# Designing a minibinder for a DUF2267 protein

The target is a DUF2267 domain-containing protein from Hyphomicrobiales, and the chain shown may be just one domain of it.

Target sequence: MDELVTRLSTAAHIDAARATAAVKAILVFLDKEAPTDAVGDLMDALPGSRQALFDAKAENGEPEGFAGFGAMAAYHALTAVGLSGSEVQIVTKELLAHAREKAGEETVGRIVGSIPGLEAFI

The site combines a helix bearing Met72, Tyr75 and His76, the preceding loop with Phe66 and Phe69, and a stretch from Pro116 to Phe121, with Gln89 contributing from another helix.

The 67-residue starting binder: SYILEEEIKKMSYEEKKTLIEKIYELAKEDPEGKKAFSEFFIILIAYPDDEVIDFMLKKFEKLKKAQ

Predicted structure:
């Protein structure tokens, strides 16, 4: 988590609090919309990510399920955190790149392939 | 499609907002309308205009509340 937060904060020029909130928002989205086993593999490769997901649900409750909107729902969640459109695009691309480095192309490919529009960020 | 993306690039700000309103109305009741709404959004972020994107996200919030 700390490595990812620092990477996003640096890439998007946002503070650590906002980068943390963005990671939490993306994890909540993936937990809802991506295959359970692929998300499990991703979180196994990202130390602290399961705790971050748990904390996010405890802080904000279960997200509304809005199936059929794919990556738009992720984009919306990140703007609600306070990110601009350009910050959303940078954060999402860097998060997926970090995930690819840590969990491998196969795991990230299964996540991206399951969510319409998420391929625009790789 | 490729042709659709080129036509969208030519559209004025007001034309984009009008199209968003039309596909928002379709998305309220119809799964195919929801698909069109999200596909148009993906095109818009490829040619970003913060005001258009904000407008579309506000319509998305209304769709969430209607469910």
């Amino acid at each position: 988590m700390d490595e990812l937060v620092t990477r996003l904060s640096t890439a998007a020029h946002i503070d650590a609090a906002r980068a943390t909130a963005a990671v939490k928002a993306i994890l909540v989205f993936l937990d809802k919309e991506a295959p359970t086993d692929a998300v499990g593999d991703l979180m196994d490769a990202l130390p602290g990510s399961r705790q971050a997901l748990f904390d996010a649900k405890a802080e904000n409750g279960e997200p509304e399920g809005f199936a059929g909107f794919g990556a738009m729902a992720a984009y919306h969640a990140l703007t609600a955190v306070g990110l601009s459109g350009s910050e959303v695009q940078i954060v999402t691309k860097e998060l997926l790149a970090h995930a690819r480095e840590k969990a491998g192309e196969e795991t990230v490919g299964r996540i991206v392939g399951s969510i319409p529009g998420l391929e625009a960020f790789i | 499609s490729y042709i659709l993306e080129e036509e969208i690039k030519k559209m004025s700000y007001e034309e984009k907002k009008t199209l968003i309103e039309k596909i928002y109305e379709l998305a309220k009741e119809d799964p195919e309308g929801k698909k069109a709404f999200s596909e148009f959004f993906i095109i818009l972020i490829a040619y970003p205009d913060d005001e258009v994107i904000d407008f579309m996200l506000k319509k998305f919030e209304k769709l969430k509340k209607a469910q």

All structures and changes in binding here come from computation, not experiment. Each mutant carries two swaps in the binder and is compared with the parent sequence, meaning the best design so far.

## Mutant 1: S38H and I53S

Binder Ser38 rests against target Phe69, and binder Ile53 against target Tyr75. What happens with histidine at 38 and serine at 53?

Result: The mutant ranks far worse, and its placement on the target is uncertain. Histidine may crowd the loop, or serine may remove useful hydrophobic surface.

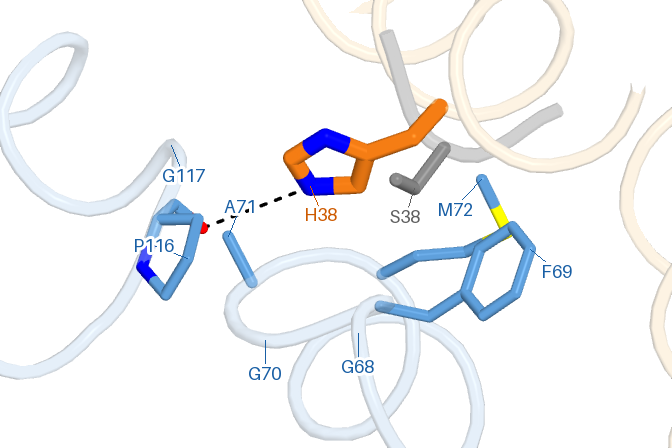
S38H near target Phe69 and Met72, with the old side chain gray, the new one orange and target residues blue. These views use one predicted model apiece and draw its polar contacts as dashes; only those that persist from model to model count as bonds in the text.

## Mutant 2: K34W and S38W

Binder Lys34 and Ser38 both touch target Phe69. How do two tryptophans fare beside that ring?

Result: The pair is predicted to be very harmful, leaving no reliable binding arrangement. Two large, rigid rings one helical turn apart may not fit against the loop.

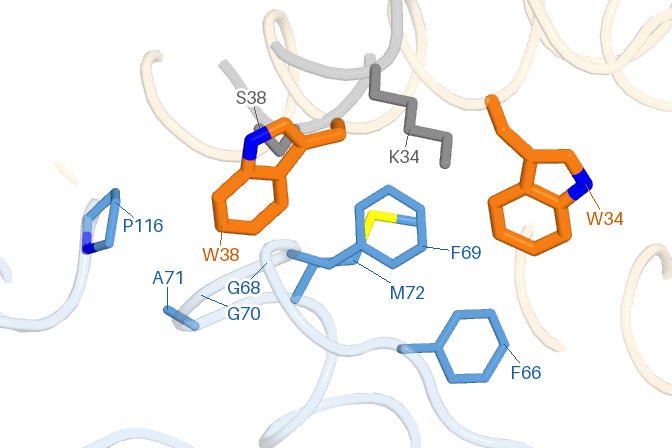
S38W and K34W beside target Phe66, Phe69 and Met72.

## Mutant 3: P48V and F60L

Binder Pro48 lies in a loop without steady target contact, while Phe60 touches target Phe66, Phe69, Met72, Ala73 and His76. What do valine and leucine do here?

Result: They are expected to hurt badly, and the complex becomes uncertain. Leucine probably cannot fill the space of so well surrounded a ring, though losing proline could also loosen the binder's loop.

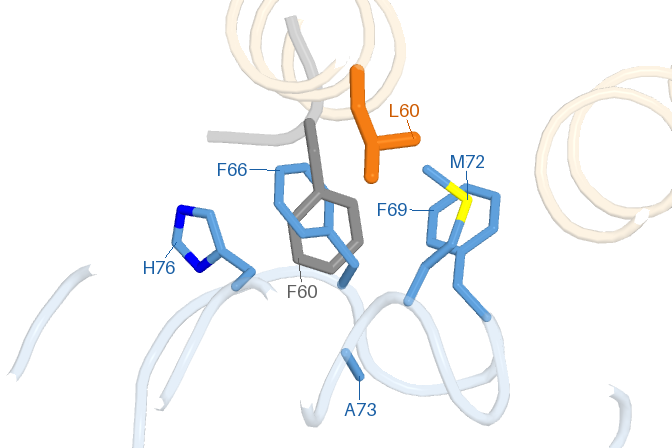
F60L among target Phe66, Phe69, Met72, Ala73 and His76.

## Mutant 4: F41Y and L57V

Binder Phe41 meets target Met72 and Tyr75, and Leu57 meets target Tyr75 and His76. What follows from adding a hydroxyl to one and shortening the other?

Result: This mutant ranks far worse, with no dependable position on the target. The hydroxyl may be buried without a partner, while valine has less reach and suits a helix less well.

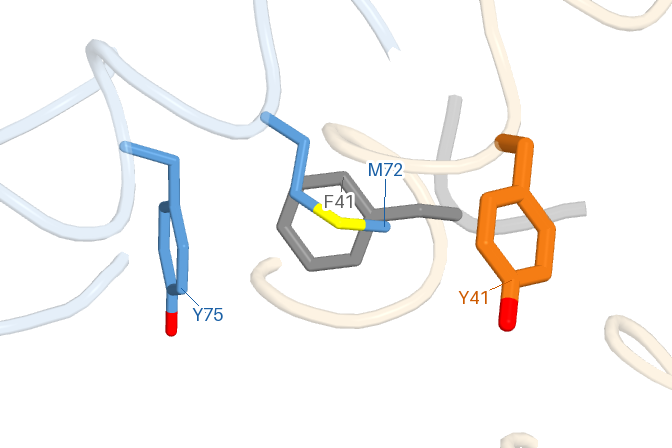
F41Y next to target Met72 and Tyr75.

## Mutant 5: F41Y and F60R

Binder Phe41 and Phe60 both contact target Met72, with Phe60 also reaching the loop's phenylalanines. What if they become tyrosine and arginine?

Result: Predicted binding suffers greatly, and the docking is unresolved. Both swaps bring polar groups to a largely hydrophobic patch, and a buried arginine would be especially costly.

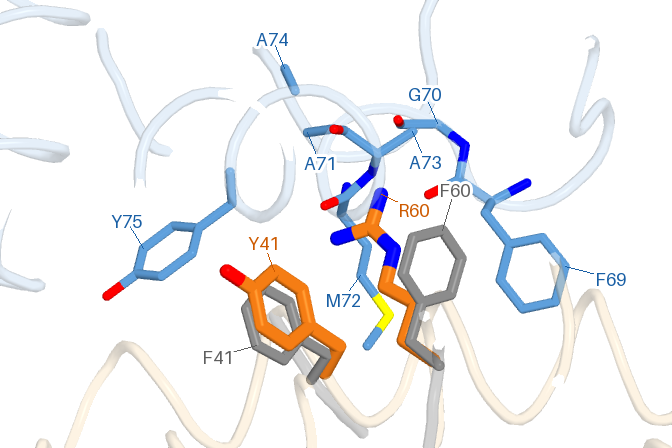
F60R and F41Y laid onto the parent's pose, near target Phe69, Met72 and Tyr75.

## Mutant 6: K34R and S38N

Binder Lys34 and Ser38 each lie against target Phe69. How do arginine and asparagine compare?

Result: The mutant ranks far better and becomes the parent sequence. Arg34 keeps the Phe69 contact, and Asn38 brushes target Gly68 through Met72. Binder Glu5, Glu39 and Phe41 gain contacts with target Ala120, Pro116 and Ala71, respectively, while a few others disappear, including the backbone hydrogen bond from binder Ile45 to target Gln89.

Arginine's flat tip may suit the aromatic loop, and a compact amide may suit its exposed backbone. Neither swap can be credited alone.

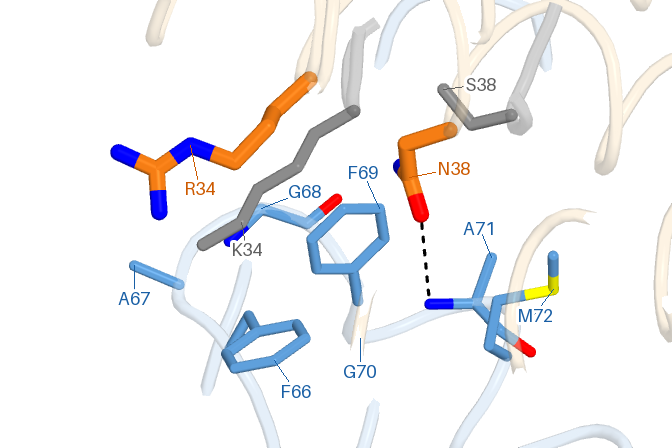
S38N and K34R along target Phe66 to Met72.

## Mutant 7: A46M and K64E

Binder Ala46 touches target Ala120 and Phe121 and makes a backbone hydrogen bond to Gln89. Binder Lys64 grazes target Phe66. What do a longer side chain at 46 and a reversed charge at 64 bring?

Result: Together they are predicted to be very harmful. Met46 reaches target Gln89, Lys93, Ala120 and Phe121 but lacks the hydrogen bond, and binder Ile42 and Ile45 lose target Leu118 and Val88. Methionine may wedge the surfaces apart, or Glu64, still only grazing the loop, may be repelled by target Glu64.

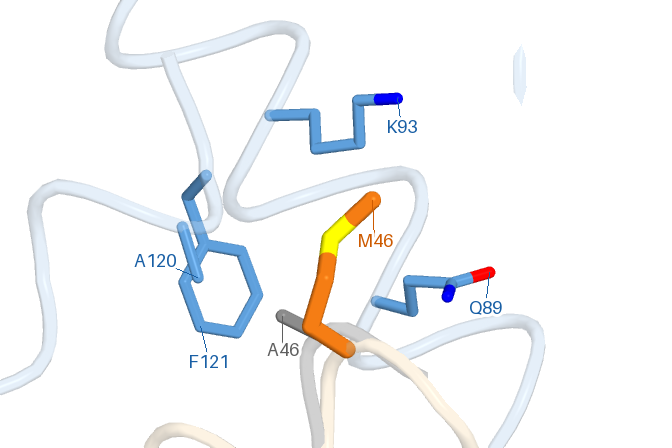
A46M near target Gln89, Lys93, Ala120 and Phe121.

## Mutant 8: N38H and Q67Y

Binder Asn38 lightly touches target Gly68 through Met72, and the terminal Gln67 has no steady partner. What is the effect of histidine and tyrosine?

Result: These swaps are expected to hurt a great deal. His38 does hydrogen-bond to the backbone of target Phe69 and touch Met72 and Pro116, and contacts with target His76 return. However, the contacts that binder Glu5, Glu39 and Phe41 gained in mutant 6 vanish. With Tyr67 making no steady contact, histidine is the likelier cause, perhaps by reseating the helix. A new hydrogen bond does not guarantee a better design.

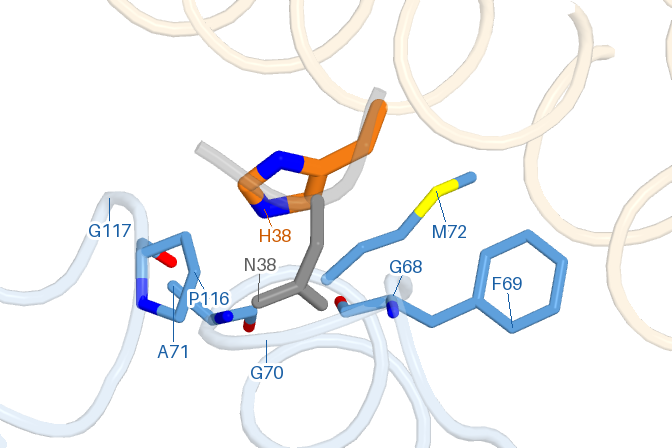
N38H beside target Phe69, Met72 and Pro116.

## Mutant 9: R34H and F37L

Binder Arg34 and Phe37 share target Phe69, and Phe37 also meets Met72. What happens when they shrink to histidine and leucine?

Result: The mutant ranks far worse and cannot be placed reliably. Histidine lacks arginine's reach and leucine lacks a broad aromatic face, so either may leave Phe69 poorly covered.

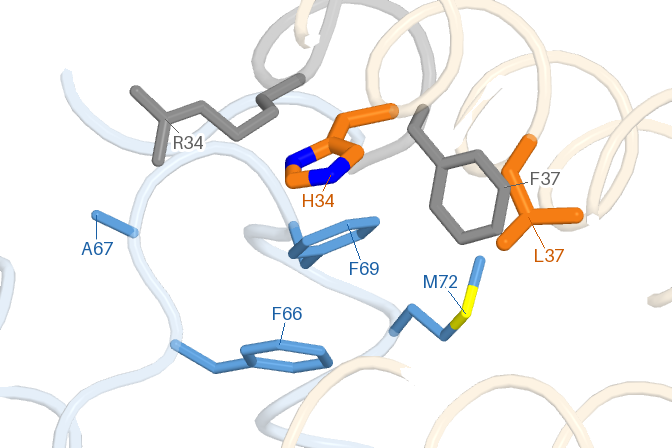
F37L and R34H near target Phe66, Phe69 and Met72.

## Mutant 10: E5K and K64R

Binder Glu5 contacts target Ala120, and Lys64 skims target Phe66. How does the design respond to lysine at 5 and arginine at 64?

Result: The pair is predicted to be harmless but no real help, so the parent sequence stays. Lys5 brushes target Ala120 and Ile122, while Arg64 touches Gly65 and hydrogen-bonds to the backbone of target Glu64. These peripheral contacts probably count for little, unless the two effects cancel.

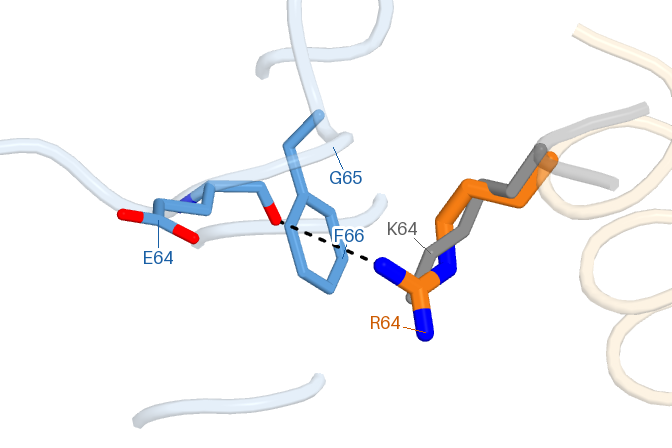
K64R beside target Glu64, Gly65 and Phe66.

## Mutant 11: L4F and E39S

Binder Leu4 has no steady target contact, and Glu39 leans on target Pro116. What changes with phenylalanine and serine?

Result: The mutant ranks worse. Phe4 finds no lasting partner and Ser39 still touches Pro116, but binder Ile42 and Ile45 lose target Leu118 and Val88. Serine favors helices less than glutamate does, which might unsettle this stretch.

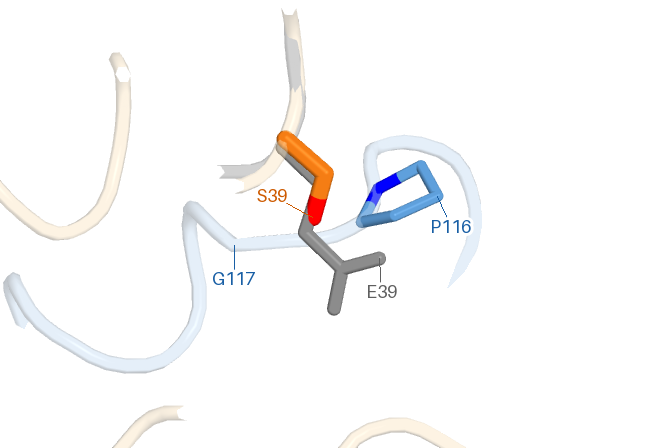
E39S next to target Pro116 and Gly117.

## Mutant 12: E5K and E39K

Binder Glu5 and Glu39 touch target Ala120 and Pro116, respectively. What if both become lysine?

Result: The double reversal is expected to hurt severely, and the binder's position becomes doubtful. Since E5K was tolerated in mutant 10, suspicion falls on E39K or the combined shift in charge. The contacts do not explain why charge would matter here.

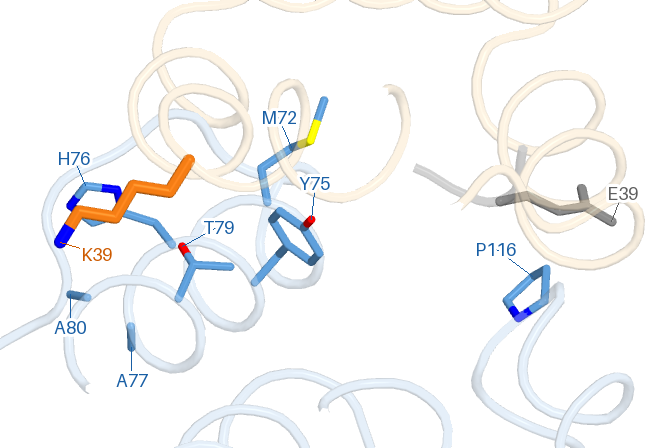
E39K laid onto the parent's pose, with target Met72, Tyr75, His76 and Pro116.

## Mutant 13: R34Y and L57M

Binder Arg34 lies on target Phe69, and Leu57 on target Tyr75. How do tyrosine and methionine serve in their places?

Result: They rank far worse, with no trustworthy model of the complex. Tyrosine, like tryptophan and histidine, puts a ring at 34, suggesting that this position needs a flexible, positively charged side chain. Methionine could also fit less snugly than leucine.

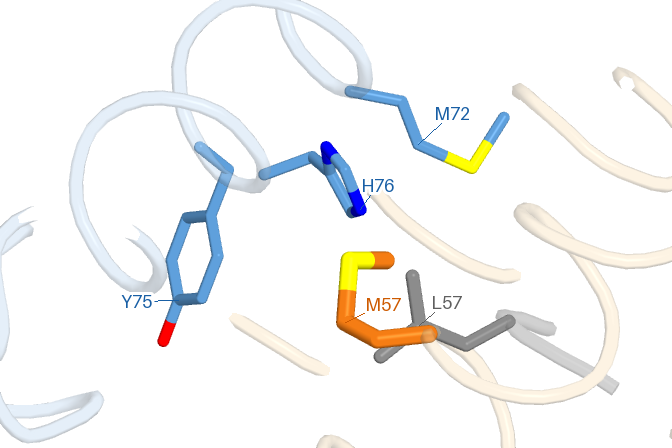
L57M near target Met72, Tyr75 and His76.

## Mutant 14: K59H and F60Y

Binder Lys59 makes no steady target contact, while Phe60 touches target Phe66, Phe69 and Met72. What comes of histidine at 59 and an added hydroxyl at 60?

Result: The pair is predicted to be harmful. Tyr60 keeps the same three partners and His59 gains none, so the contacts offer no explanation. Burying the hydroxyl is one possible cost.

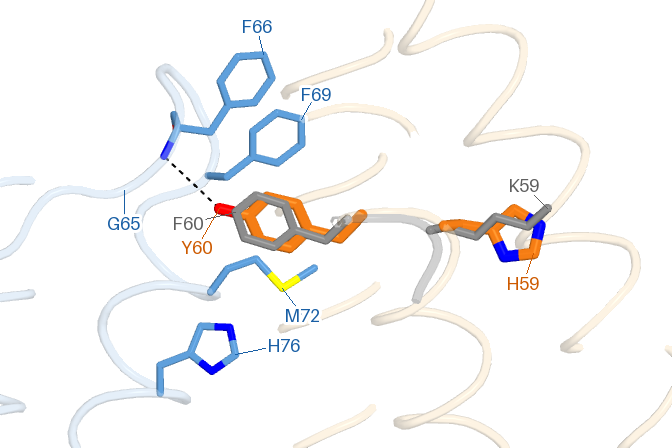
F60Y and K59H near target Phe66, Phe69 and Met72.

## Mutant 15: I3F and P31I

Neither binder Ile3 nor Pro31 steadily touches the target. What do phenylalanine at 3 and isoleucine at 31 do?

Result: The swaps are expected to help, and both enter the parent sequence. The binder shifts: Ile31 meets target Ala67, Arg34 touches Gly68 and hydrogen-bonds to the Ala67 backbone, and Asn38 rests on Gly70. Binder Glu5, Glu39 and Phe41 give up target Ala120, Pro116 and Ala71. A closer hold on the loop probably outweighs those losses. Phe3 makes no steady contact, making P31I the likelier contributor.

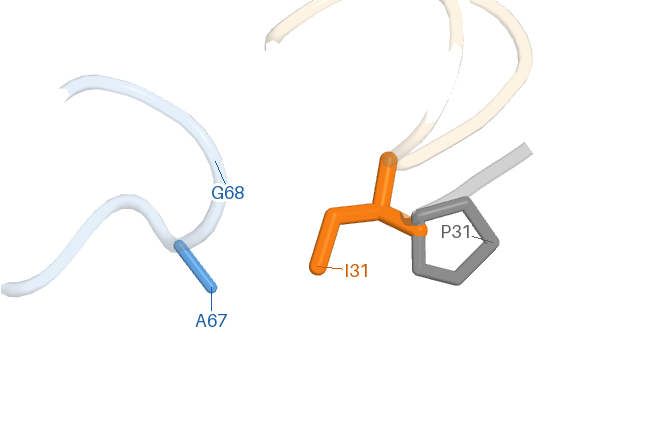
P31I beside target Ala67 and Gly68.

## Mutant 16: K35R and I53V

Binder Lys35 just reaches target Gly68, and Ile53 just reaches target Tyr75. How do arginine and valine fare?

Result: The mutant ranks better, and both swaps are kept. Each new residue makes the same faint contact as before, so the contacts leave the gain unexplained.

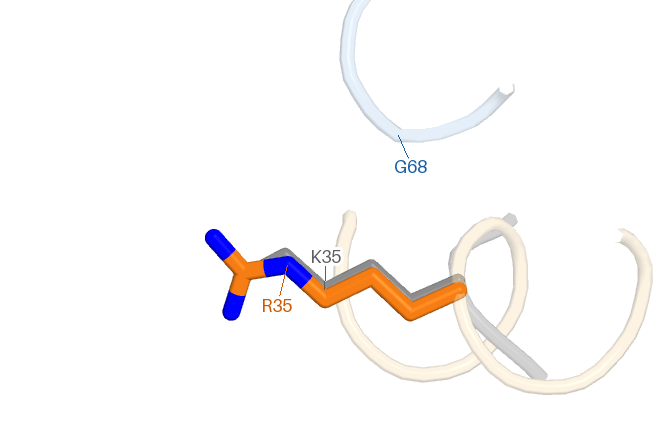
K35R near target Gly68.

## The best design

Mutant 16 is the best overall. Carrying I3F, P31I, K34R, K35R, S38N and I53V, it ranks far better than the start, and its interface is predicted with confidence.

Final sequence: SYFLEEEIKKMSYEEKKTLIEKIYELAKEDIEGRRAFNEFFIILIAYPDDEVVDFMLKKFEKLKKAQ

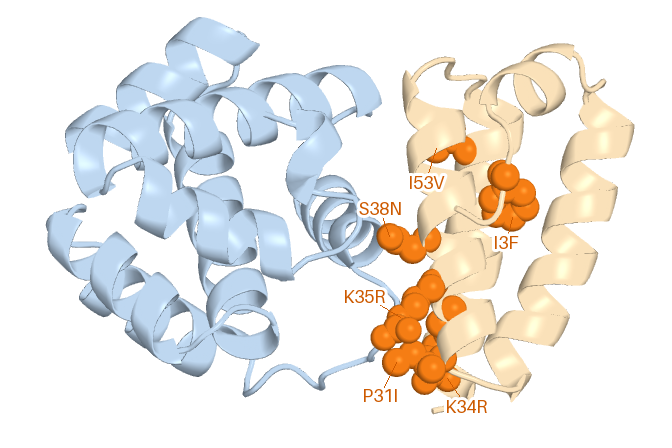
The final complex, with the target pale blue, the binder pale orange and side chains that differ from the start as orange spheres.

## What this target wants

The predictions favor a hydrophobic core in which binder Phe37, Phe41 and Phe60 surround target Met72 and cover Phe69 and Tyr75. Binder Ile45 and Leu57 add to the cover on Tyr75, Ile42 meets target Gly117, and Leu63 meets Phe66 and Phe69. Binder Glu61 hydrogen-bonds to target His76, and Ile45 to Gln89 through the backbone.

Along the target's loop, they favor hydrophobic Ile31, long and positive Arg34, and compact, polar Asn38. In the final model, Arg34 hydrogen-bonds to the backbone of target Ala67, and Asn38 to that of Ala71, Met72 and Pro116.

The predictions argue against rings at binder positions 34 and 38, smaller or more polar replacements for the three core phenylalanines, and replacing Leu57. More tentatively, they discourage replacing Glu39, enlarging Ala46 or making position 64 acidic. Because every swap came with a partner, each preference for a single position remains an inference.